Tuning an antibody against the growth inhibitor PemK

PemK from Sphingomonas is a growth inhibitor, belonging to a family known from bacterial toxin-antitoxin systems. The site addressed here was a patch of strands and loops that offered a mixture of hydrophobic side chains, charges and exposed backbone.

The target sequence: MKRGDVVIAAARGQFTGKPRPYVVVQGDWTLELAATVTLCPITTDLFGIGRVRVPVAAAPGTGLQADSEVEIDRITTLRRSNVAQVVGALPDTVMRRINRSLKNWLDL

The starting antibody Fv, with heavy-chain and light-chain variable domains: VH: EVQLQQSGAELVRAGSSVKMSCKASGYTFIRSTMNWVKQRPGQGLEWIGYINARSGKTKYNEKFKGKTTLTVDKSSSTAYMQLRSLTSEDSAVYFCARLAKDPGFPTFDYWGQGTTLTVSS VL: DISMTQGTSSLSARLGDRVTISCRASQDINNFLNWYQQKPDGTVSLLIYYASFLASGVPSRFSGSGSGTDYSLTISTLEQEDIATYFCQQGNSLPATFGGGTKLEIK

Co-folded model of the target and the binder:
């Protein structure tokens, strides 16, 4: 598991978590050290607002089977045990847009 | 309330083309994709493809490339499917179906009532 | 393409019976498995998504289970309105593919 991977994970809840796709946004070297992983959700609810949403087209290799958006404003941290599987990775071009959007969202 | 209202039954000759419609209401049309599914008796259901209602971008099942054209009219919240070079194999019920938002993988939460196409020789 | 097999095309049961409909994928589909109900009038609705989660408004007598390649839909207590054809569908890979359907009848 590394930064830019698309994973299926469930947020912790009371015995139920609705599985859904996320992109890993945590730095690779920190992933080996922590029991948790920082992620952004990916949705097929196409809101279209660029500063908090980054579009991702359905493509082989991404693990996404429908046109989607990365939800920058819903960045979250989950236990690594909540990650069910890695299904693909986002291209560098998309990750660069995610990086810019995260910087803007977090005022960095 | 989400509704998908499809156009009426079609009886057409082999070799011709047909265009059917799917009018959406009860949600923001451009925020989802519209999917199309073919149902023949004894053959089950086949996914044809989808169209992104915002961008007009399509993705087709390879079996239907060249046969099918998907389009949208955003102003009327209507999706269209055109089938060309019709044969008896195209006789079926065709559904439009909305991509569900929650699961994050191809899941169709609302379906139209279906349009029956009969292709005569 | 991932093929989906429903081993039974038609199934008869009595009101109140527990009914189980099976579905098998040609490869691991990682719980990306949905169930749909098609009523006799042709109306299709989503019942179960991600193998085991009920869609909104679906009665609790419906449940889904399974993993890997083998999945099941269960109706705990069959009711008259459950007369329909039931389809499984995988969403793990495009093209999305459906099982052949299981027609459920009351005897």
């Amino acid at each position: 598991m590394k930064r830019g991977d698309v994973v299926i994970a469930a947020a912790r809840g009371q015995f139920t978590g609705k599985p859904r796709p996320y992109v890993v946004v945590q730095g690779d070297w920190t992933l080996e050290l922590a029991a948790t992983v920082t992620l952004c959700p990916i949705t097929t609810d196409l809101f279209g607002i660029g500063r908090v949403r980054v579009p991702v087209a359905a493509a082989p290799g991404t693990g996404l089977q429908a046109d989607s958006e990365v939800e920058i404003d819903r960045i979250t941290t989950l236990r690594r045990s909540n990650v069910a599987q890695v299904v693909g990775a986002l291209p560098d071009t998309v990750m660069r847009r995610i990086n810019r959007s995260l910087k803007n969202w977090l005022d960095l | 309330e989400v509704q998908l209202q499809q156009s009426g039954a079609e009886l057409v000759r082999a070799g011709s083309s047909v265009k059917m419609s799917c009018k959406a209401s009860g949600y923001t049309f451009i925020r989802s994709t519209m999917n199309w599914v073919k149902q023949r008796p004894g053959q089950g259901l086949e996914w044809i493809g989808y169209i992104n209602a915002r961008s007009g971008k399509t993705k087709y099942n390879e079996k239907f490339k060249g046969k099918t054209t998907l389009t949208v009219d955003k102003s009327s919240s209507t999706a269209y499917m055109q089938l060309r070079s019709l044969t008896s194999e195209d006789s079926a019920v065709y559904f439009c179906a909305r991509l569900a938002k929650d699961p994050g993988f191809p899941t169709f939460d609302y379906w139209g009532q279906g349009t029956t196409l009969t292709v005569s020789s | 393409d991932i093929s989906m097999t429903q081993g039974t095309s038609s199934l008869s049961a009595r009101l109140g019976d527990r009914v189980t409909i099976s579905c098998r994928a040609s490869q691991d589909i990682n719980n990306f498995l949905n169930w749909y109900q098609q009523k006799p009038d042709g109306t299709v609705s989503l019942l179960i998504y991600y193998a085991s989660f009920l869609a909104s408004g679906v009665p609790s007598r419906f449940s889904g289970s399974g993993s890997g390649t083998d999945y099941s839909l269960t109706i705990s207590t069959l009711e008259q309105e459950d007369i329909a054809t039931y389809f499984c569908q995988q969403g793990n890979s495009l093209p999305a593919t459906f099982g052949g359907g299981t027609k459920l009848e009351i005897k």

Residues are numbered sequentially along each chain, without a standard antibody scheme. Nothing was measured: the structures were predicted, and every effect came from comparing the computed interfaces.

In the starting model, the heavy chain lay against two target loop segments, Thr44 to Phe47 and Gln65 to Asp67. The light chain set aromatic rings on target Ile8, Lys18 and Pro19, and also reached Gln65. Each step made one mutation in the parent sequence, meaning the best design up to that point.

Step 1. Heavy-chain K57S shortened a CDR-H2 lysine that had no consistent contact with the target. Predicted affinity rose, and the mutation was kept. The serine only grazed target Asp67, while heavy-chain Tyr50 gained packing against that aspartate and light-chain Phe53 lost its contact with target Lys18. Any benefit may have been indirect, since the serine's own contact explained little.

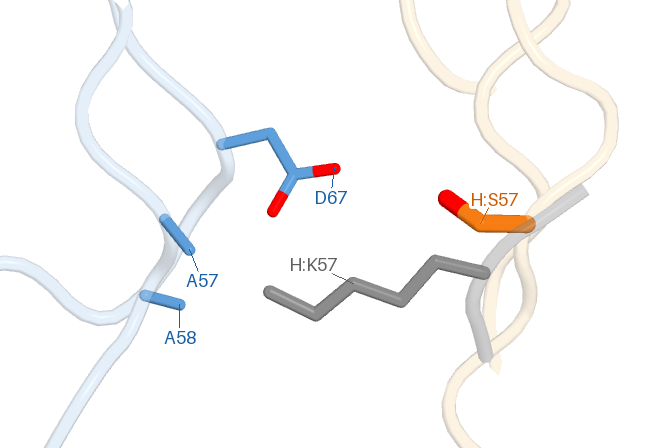
Heavy-chain K57S near target Asp67, with the old side chain in gray, the new one in orange and target residues in blue. The close-ups each come from a single predicted structure, whose polar contacts are dashed; the description keeps to bonds found in a majority of the models.

Step 2. Heavy-chain T33Y put a large aromatic residue in CDR-H1, where threonine had just brushed target Leu46. Predicted affinity rose sharply, and this became the parent sequence. The tyrosine packed against target Thr44, Leu46 and Ala66 and hydrogen-bonded to the backbone of Asp67. Heavy-chain Tyr50 shifted from target Asp67 to Ala66 and the Gln65 backbone, and heavy-chain Asn52 lost its hydrogen bond to target Asp67. The ring probably filled space between the two target loops that threonine could not span.

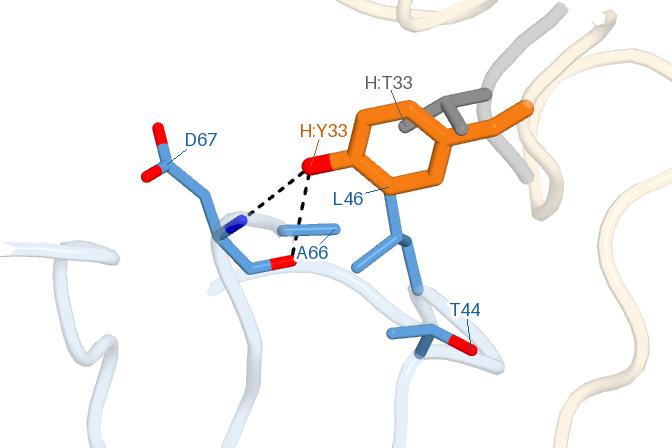
Heavy-chain T33Y with target Thr44, Leu46, Ala66 and Asp67.

Step 3. Heavy-chain K101R exchanged one positive residue for another in CDR-H3, where lysine lay against target Asp45 and formed a salt bridge with it. Predicted affinity fell steeply, so lysine stayed. Arginine preserved both interactions, and its backbone hydrogen-bonded to target Thr44. These contacts did not explain the loss, though the broader guanidinium group may have fitted less comfortably.

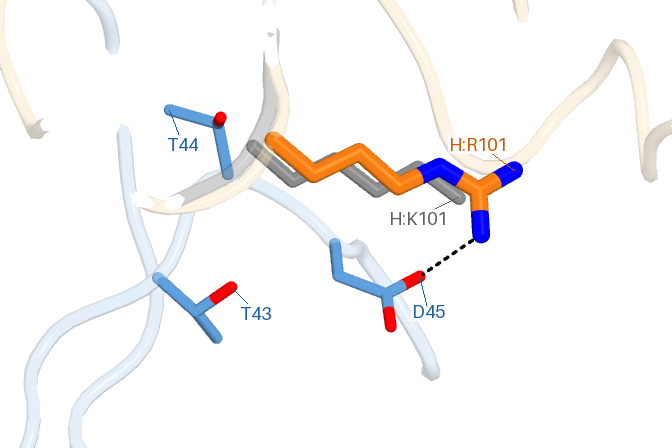
Heavy-chain K101R beside target Thr43, Thr44 and Asp45.

Step 4. Heavy-chain S57K restored the original lysine in place of a serine that now had no lasting target contact. Predicted affinity was essentially unchanged, and the parent sequence kept serine. The lysine formed a salt bridge with target Asp67, perhaps too exposed to water to add much. The earlier advantage of serine apparently depended on its surroundings, which now included heavy-chain Tyr33.

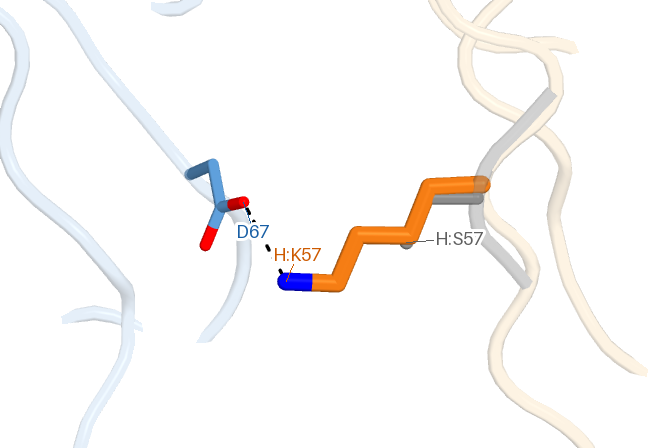
Heavy-chain S57K and target Asp67.

Step 5. Light-chain F53Y added a hydroxyl to a CDR-L2 ring resting on target Pro19. Predicted affinity held level, and the mutation was not adopted. Tyrosine rested on the same proline and found no new partner, suggesting that the ring common to both residues did the work.

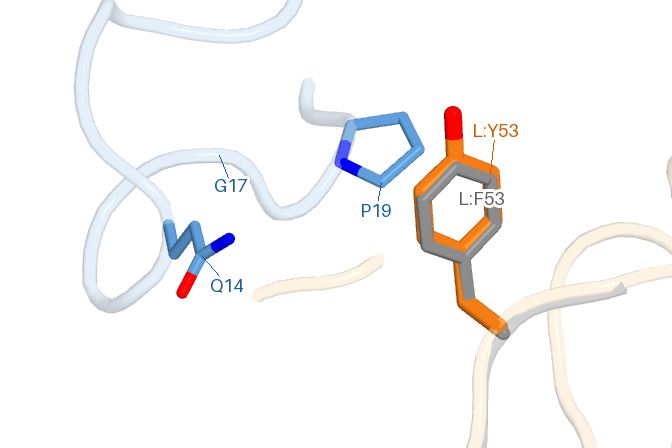
Light-chain F53Y with target Gln14, Gly17 and Pro19.

Step 6. Light-chain Y49F removed the hydroxyl from a framework tyrosine that leaned on target Lys18. There was no real change in predicted affinity, so tyrosine remained. Phenylalanine maintained the contact, and a hydrogen bond appeared between the backbones of heavy-chain Lys101 and target Thr44. This particular hydroxyl seemed dispensable.

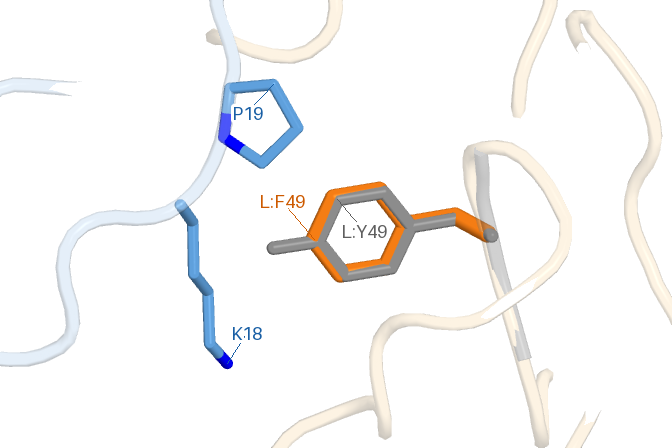
Light-chain Y49F beside target Lys18 and Pro19.

Step 7. Heavy-chain N52Y enlarged a CDR-H2 asparagine that made only glancing contact with target Leu46. Predicted affinity fell a long way, and the mutation was dropped. The complex could not be modelled with confidence, leaving no new contacts to interpret. One possibility was that there was too little room for another large ring near Leu46.

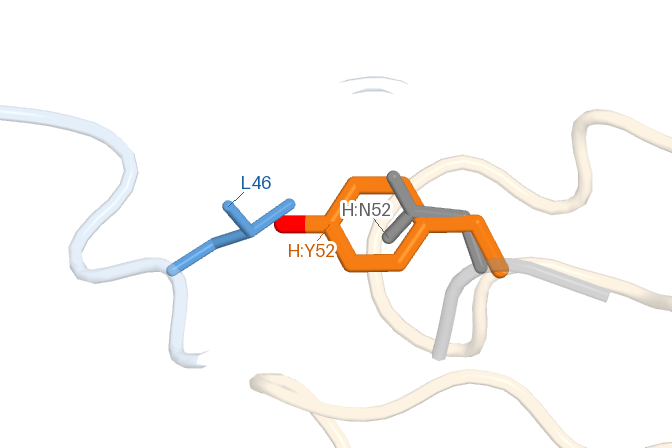
Heavy-chain N52Y and target Leu46.

Step 8. Heavy-chain R31E reversed a charge in CDR-H1. The arginine had formed a salt bridge with target Asp45, packed against Leu46 and Phe47, and shared a backbone-to-backbone hydrogen bond with Leu46, although it sat near the like-charged target Arg53. A large fall in predicted affinity ruled the mutation out. No reliable binding arrangement emerged. Repulsion from target Asp45 plausibly outweighed any attraction the glutamate could gain from Arg53.

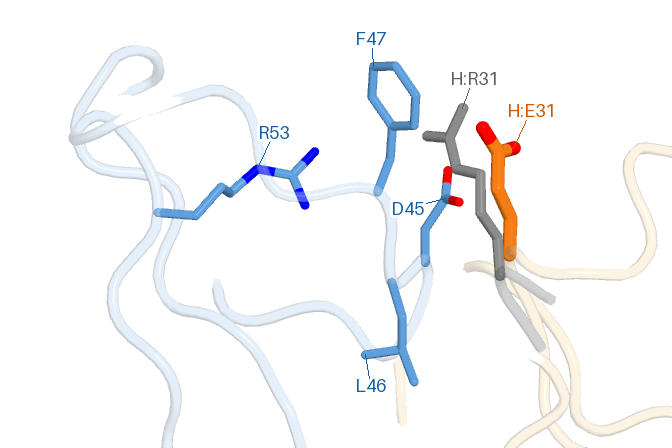
Heavy-chain R31E with target Asp45, Leu46, Phe47 and Arg53.

Step 9. Heavy-chain K101T put a short, neutral residue in place of the lysine paired with target Asp45. Predicted affinity fell, and the parent sequence stood. Threonine packed against target Thr44 and Asp45 but could not form the salt bridge. Losing it probably hurt, although the arginine result had shown that a salt bridge alone was not enough.

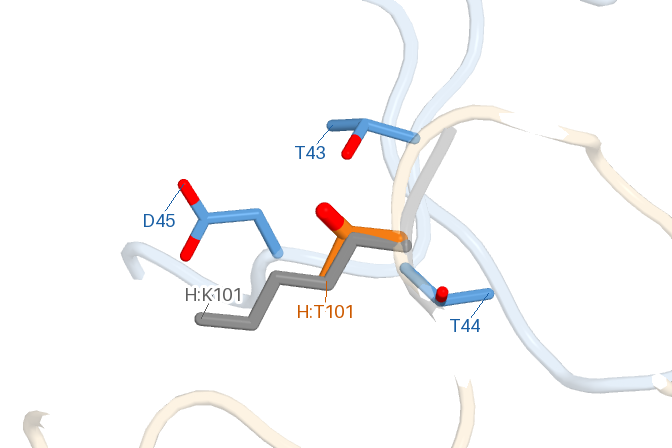
Heavy-chain K101T near target Thr43, Thr44 and Asp45.

Step 10. Light-chain L94V trimmed a CDR-L3 leucine that lay against target Gln65. Predicted affinity dropped, so leucine was retained. Valine still touched the glutamine, which also gained a hydrogen bond with the backbone of light-chain Gly91. The contacts gave no clear cause, but the shorter, beta-branched side chain may have packed less snugly.

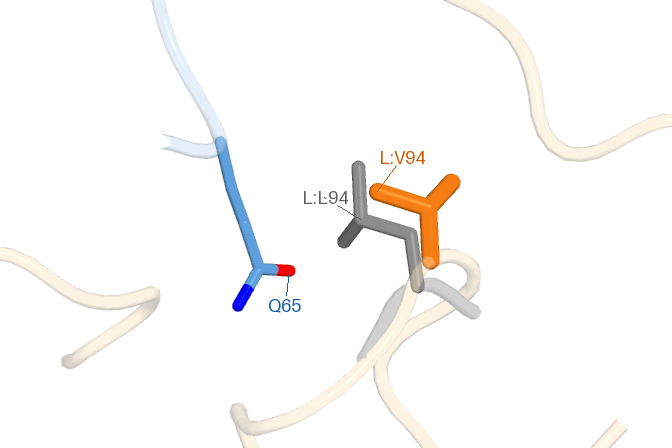
Light-chain L94V beside target Gln65.

Step 11. Heavy-chain Y50R replaced a CDR-H2 tyrosine that touched target Ala66 and hydrogen-bonded to the Gln65 backbone. The mutation lowered predicted affinity and was set aside. Arginine reproduced both contacts, but heavy-chain Tyr33 lost its packing on target Thr44, as did light-chain Leu94 on target Gln65. The rigid ring may have helped to hold its neighbours in position.

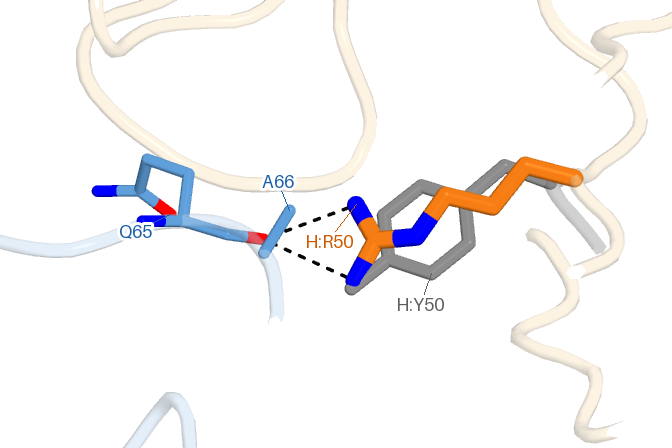
Heavy-chain Y50R with target Gln65 and Ala66.

Step 12. Heavy-chain N52S shrank the asparagine that skimmed target Leu46. Predicted affinity went down, and asparagine stayed. Serine made similarly faint contact, while heavy-chain Arg54 gained packing on the same leucine, so the contacts offered no explanation. With both a larger and a smaller replacement disfavoured, asparagine may have served to support the shape of CDR-H2.

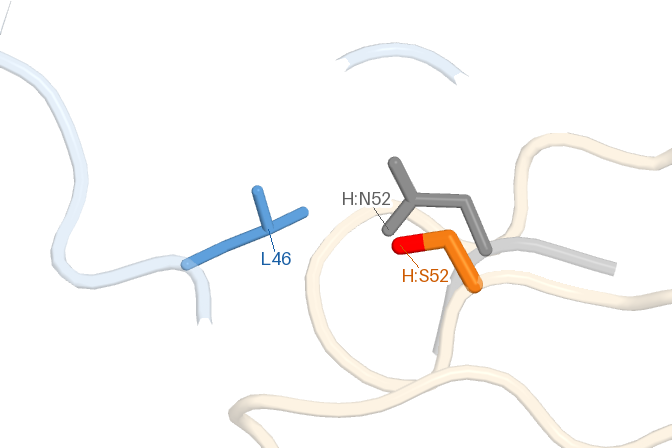
Heavy-chain N52S near target Leu46.

Step 13. Light-chain G91E introduced an acidic side chain at a CDR-L3 glycine that scarcely met target Gln65. Predicted affinity fell heavily, and the variant was discarded. Its placement on the target was too uncertain to assign contacts. Glutamate may have crowded the interface, buried an unpaired charge or disturbed a loop shape that relied on glycine.

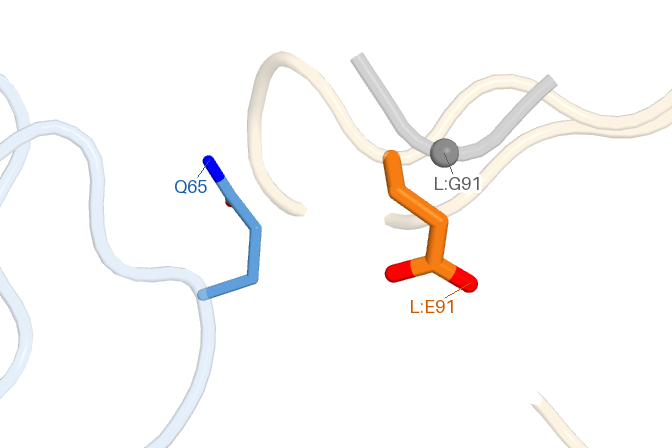
Light-chain G91E and target Gln65.

Step 14. Heavy-chain R54I substituted a hydrophobic residue for a CDR-H2 arginine that hydrogen-bonded to the backbone of target Leu46. The result was a steep fall in predicted affinity, leaving the parent sequence unchanged. Isoleucine packed against the leucine, but its side chain could not donate a hydrogen bond. Even beside a greasy residue, the target's backbone appeared to be the more valuable partner.

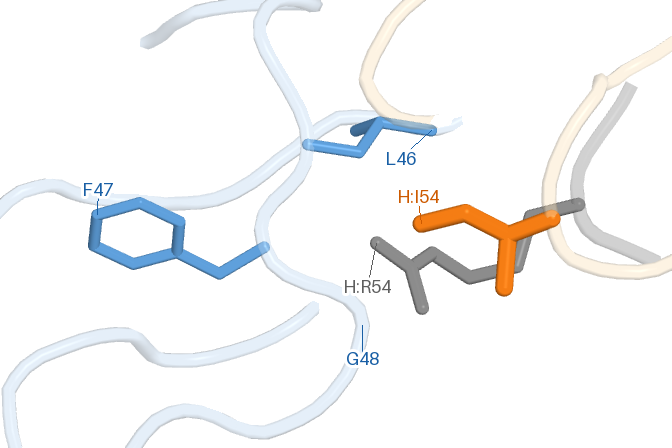
Heavy-chain R54I with target Leu46, Phe47 and Gly48.

Step 15. Heavy-chain Y33D placed a small acid where tyrosine had contacted target Thr44, Leu46, Ala66 and the Asp67 backbone. Predicted affinity plunged, and tyrosine was kept. The aspartate sat against target Asp67, bringing like charges together. Heavy-chain Tyr50 left target Gln65 and Ala66 for Asp67, which also regained its bond with heavy-chain Asn52, and light-chain Tyr50 lost a hydrogen bond to target Gln85. Lost packing and repulsion probably both contributed, consistent with the gain from the ring in step 2.

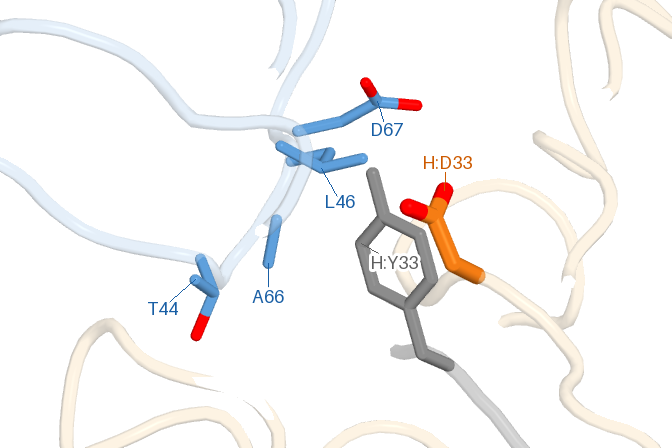
Heavy-chain Y33D among target Thr44, Leu46, Ala66 and Asp67.

Step 16. Light-chain Y50F took the hydroxyl off a CDR-L2 tyrosine that covered target Ile8 and Pro19 and hydrogen-bonded to Gln85. Predicted affinity fell sharply, so the mutation was not carried forward. Phenylalanine preserved the packing but lost the hydrogen bond, making that bond the likely cause. The same chemical change had been neutral at light-chain position 49, where the tyrosine only supplied packing.

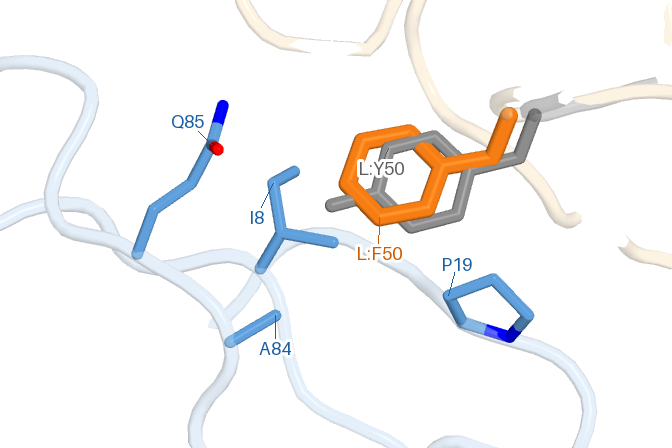
Light-chain Y50F with target Ile8, Pro19, Ala84 and Gln85.

Step 17. Heavy-chain K101Y swapped in an aromatic ring for the lysine salt-bridged to target Asp45. Predicted affinity declined, and lysine again remained. Tyrosine packed against target Thr44 and Asp45, and both its backbone and that of heavy-chain Ala100 hydrogen-bonded to that threonine. These additions apparently did not make up for the loss of lysine's charge and fit.

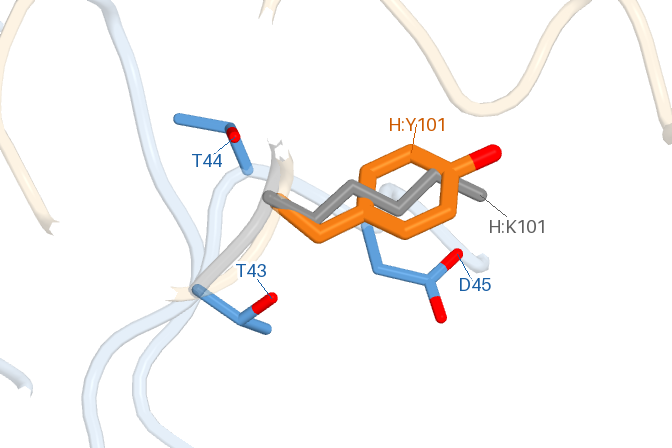
Heavy-chain K101Y alongside target Thr43, Thr44 and Asp45.

Step 18. Light-chain N30R put a long, positive side chain in CDR-L1, at an asparagine whose backbone hydrogen-bonded to target Gln85. Predicted affinity rose, and the mutation joined the parent sequence. Arginine made the same backbone bond. Elsewhere, heavy-chain Lys101 gained a backbone-to-backbone hydrogen bond with target Thr44, and heavy-chain Arg31 lost its packing on target Phe47. With no new contact from the side chain itself, the cause of the gain remained unclear.

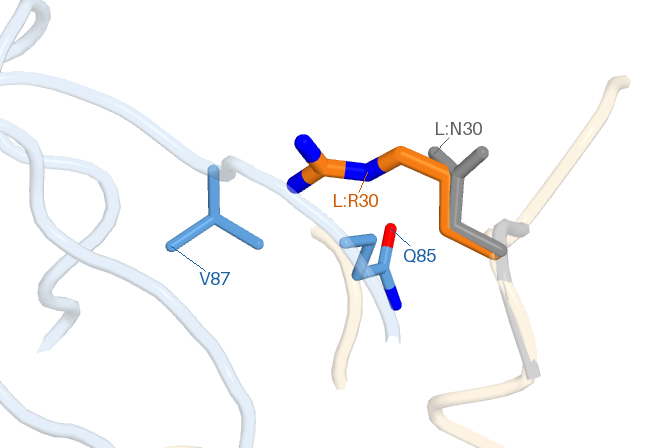
Light-chain N30R near target Gln85 and Val87.

The best design overall came from step 18 and combined heavy-chain T33Y/K57S with light-chain N30R. Its predicted affinity was far above that of the starting antibody, and its interface was modelled with confidence.

The final sequence: VH: EVQLQQSGAELVRAGSSVKMSCKASGYTFIRSYMNWVKQRPGQGLEWIGYINARSGSTKYNEKFKGKTTLTVDKSSSTAYMQLRSLTSEDSAVYFCARLAKDPGFPTFDYWGQGTTLTVSS VL: DISMTQGTSSLSARLGDRVTISCRASQDIRNFLNWYQQKPDGTVSLLIYYASFLASGVPSRFSGSGSGTDYSLTISTLEQEDIATYFCQQGNSLPATFGGGTKLEIK

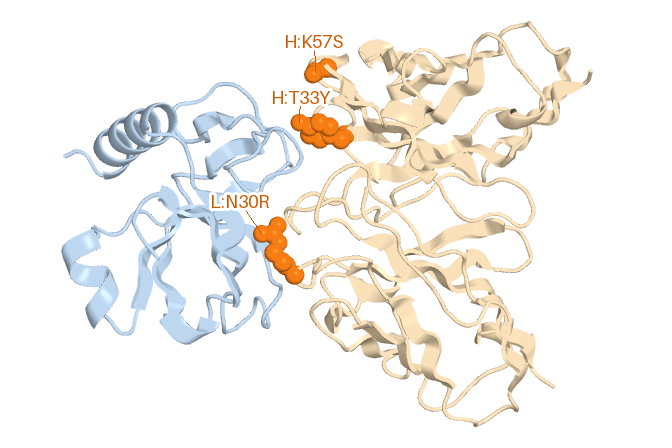
The whole final complex, with the target in pale blue, the antibody in pale orange and the side chains that differ from the start as orange spheres.

The predictions favoured a binder that engaged both target loops and their exposed backbone. Tyrosine at heavy-chain position 33 gave the one large gain, spanning target Thr44, Leu46 and Ala66 while bonding to the Asp67 backbone. Heavy-chain Tyr50 and light-chain Leu94 were preferred around target Gln65, and heavy-chain Arg54 supplied hydrogen bonds to the backbone of target Leu46 and Phe47. Target Asp45 was best met by positive side chains, with arginine at heavy-chain position 31 and specifically lysine at 101. The final model also paired heavy-chain Asp102 with target Arg20, though no mutation tested that salt bridge.

On the light chain, the predictions called for tyrosine at position 50, with its ring on target Ile8 and Pro19 and its hydroxyl reaching Gln85. Arginine was favoured over asparagine at light-chain position 30, while positions 49 and 53 accepted either phenylalanine or tyrosine. Heavy-chain position 57 likewise accepted serine or lysine once Tyr33 was present.

The predictions argued against acids at heavy-chain positions 31 and 33, close to the target's aspartates, and against trading a hydrogen bond for packing alone at heavy-chain position 54 or light-chain position 50. They also favoured leaving heavy-chain Asn52 and light-chain Gly91 in place, even though neither made much contact with the target.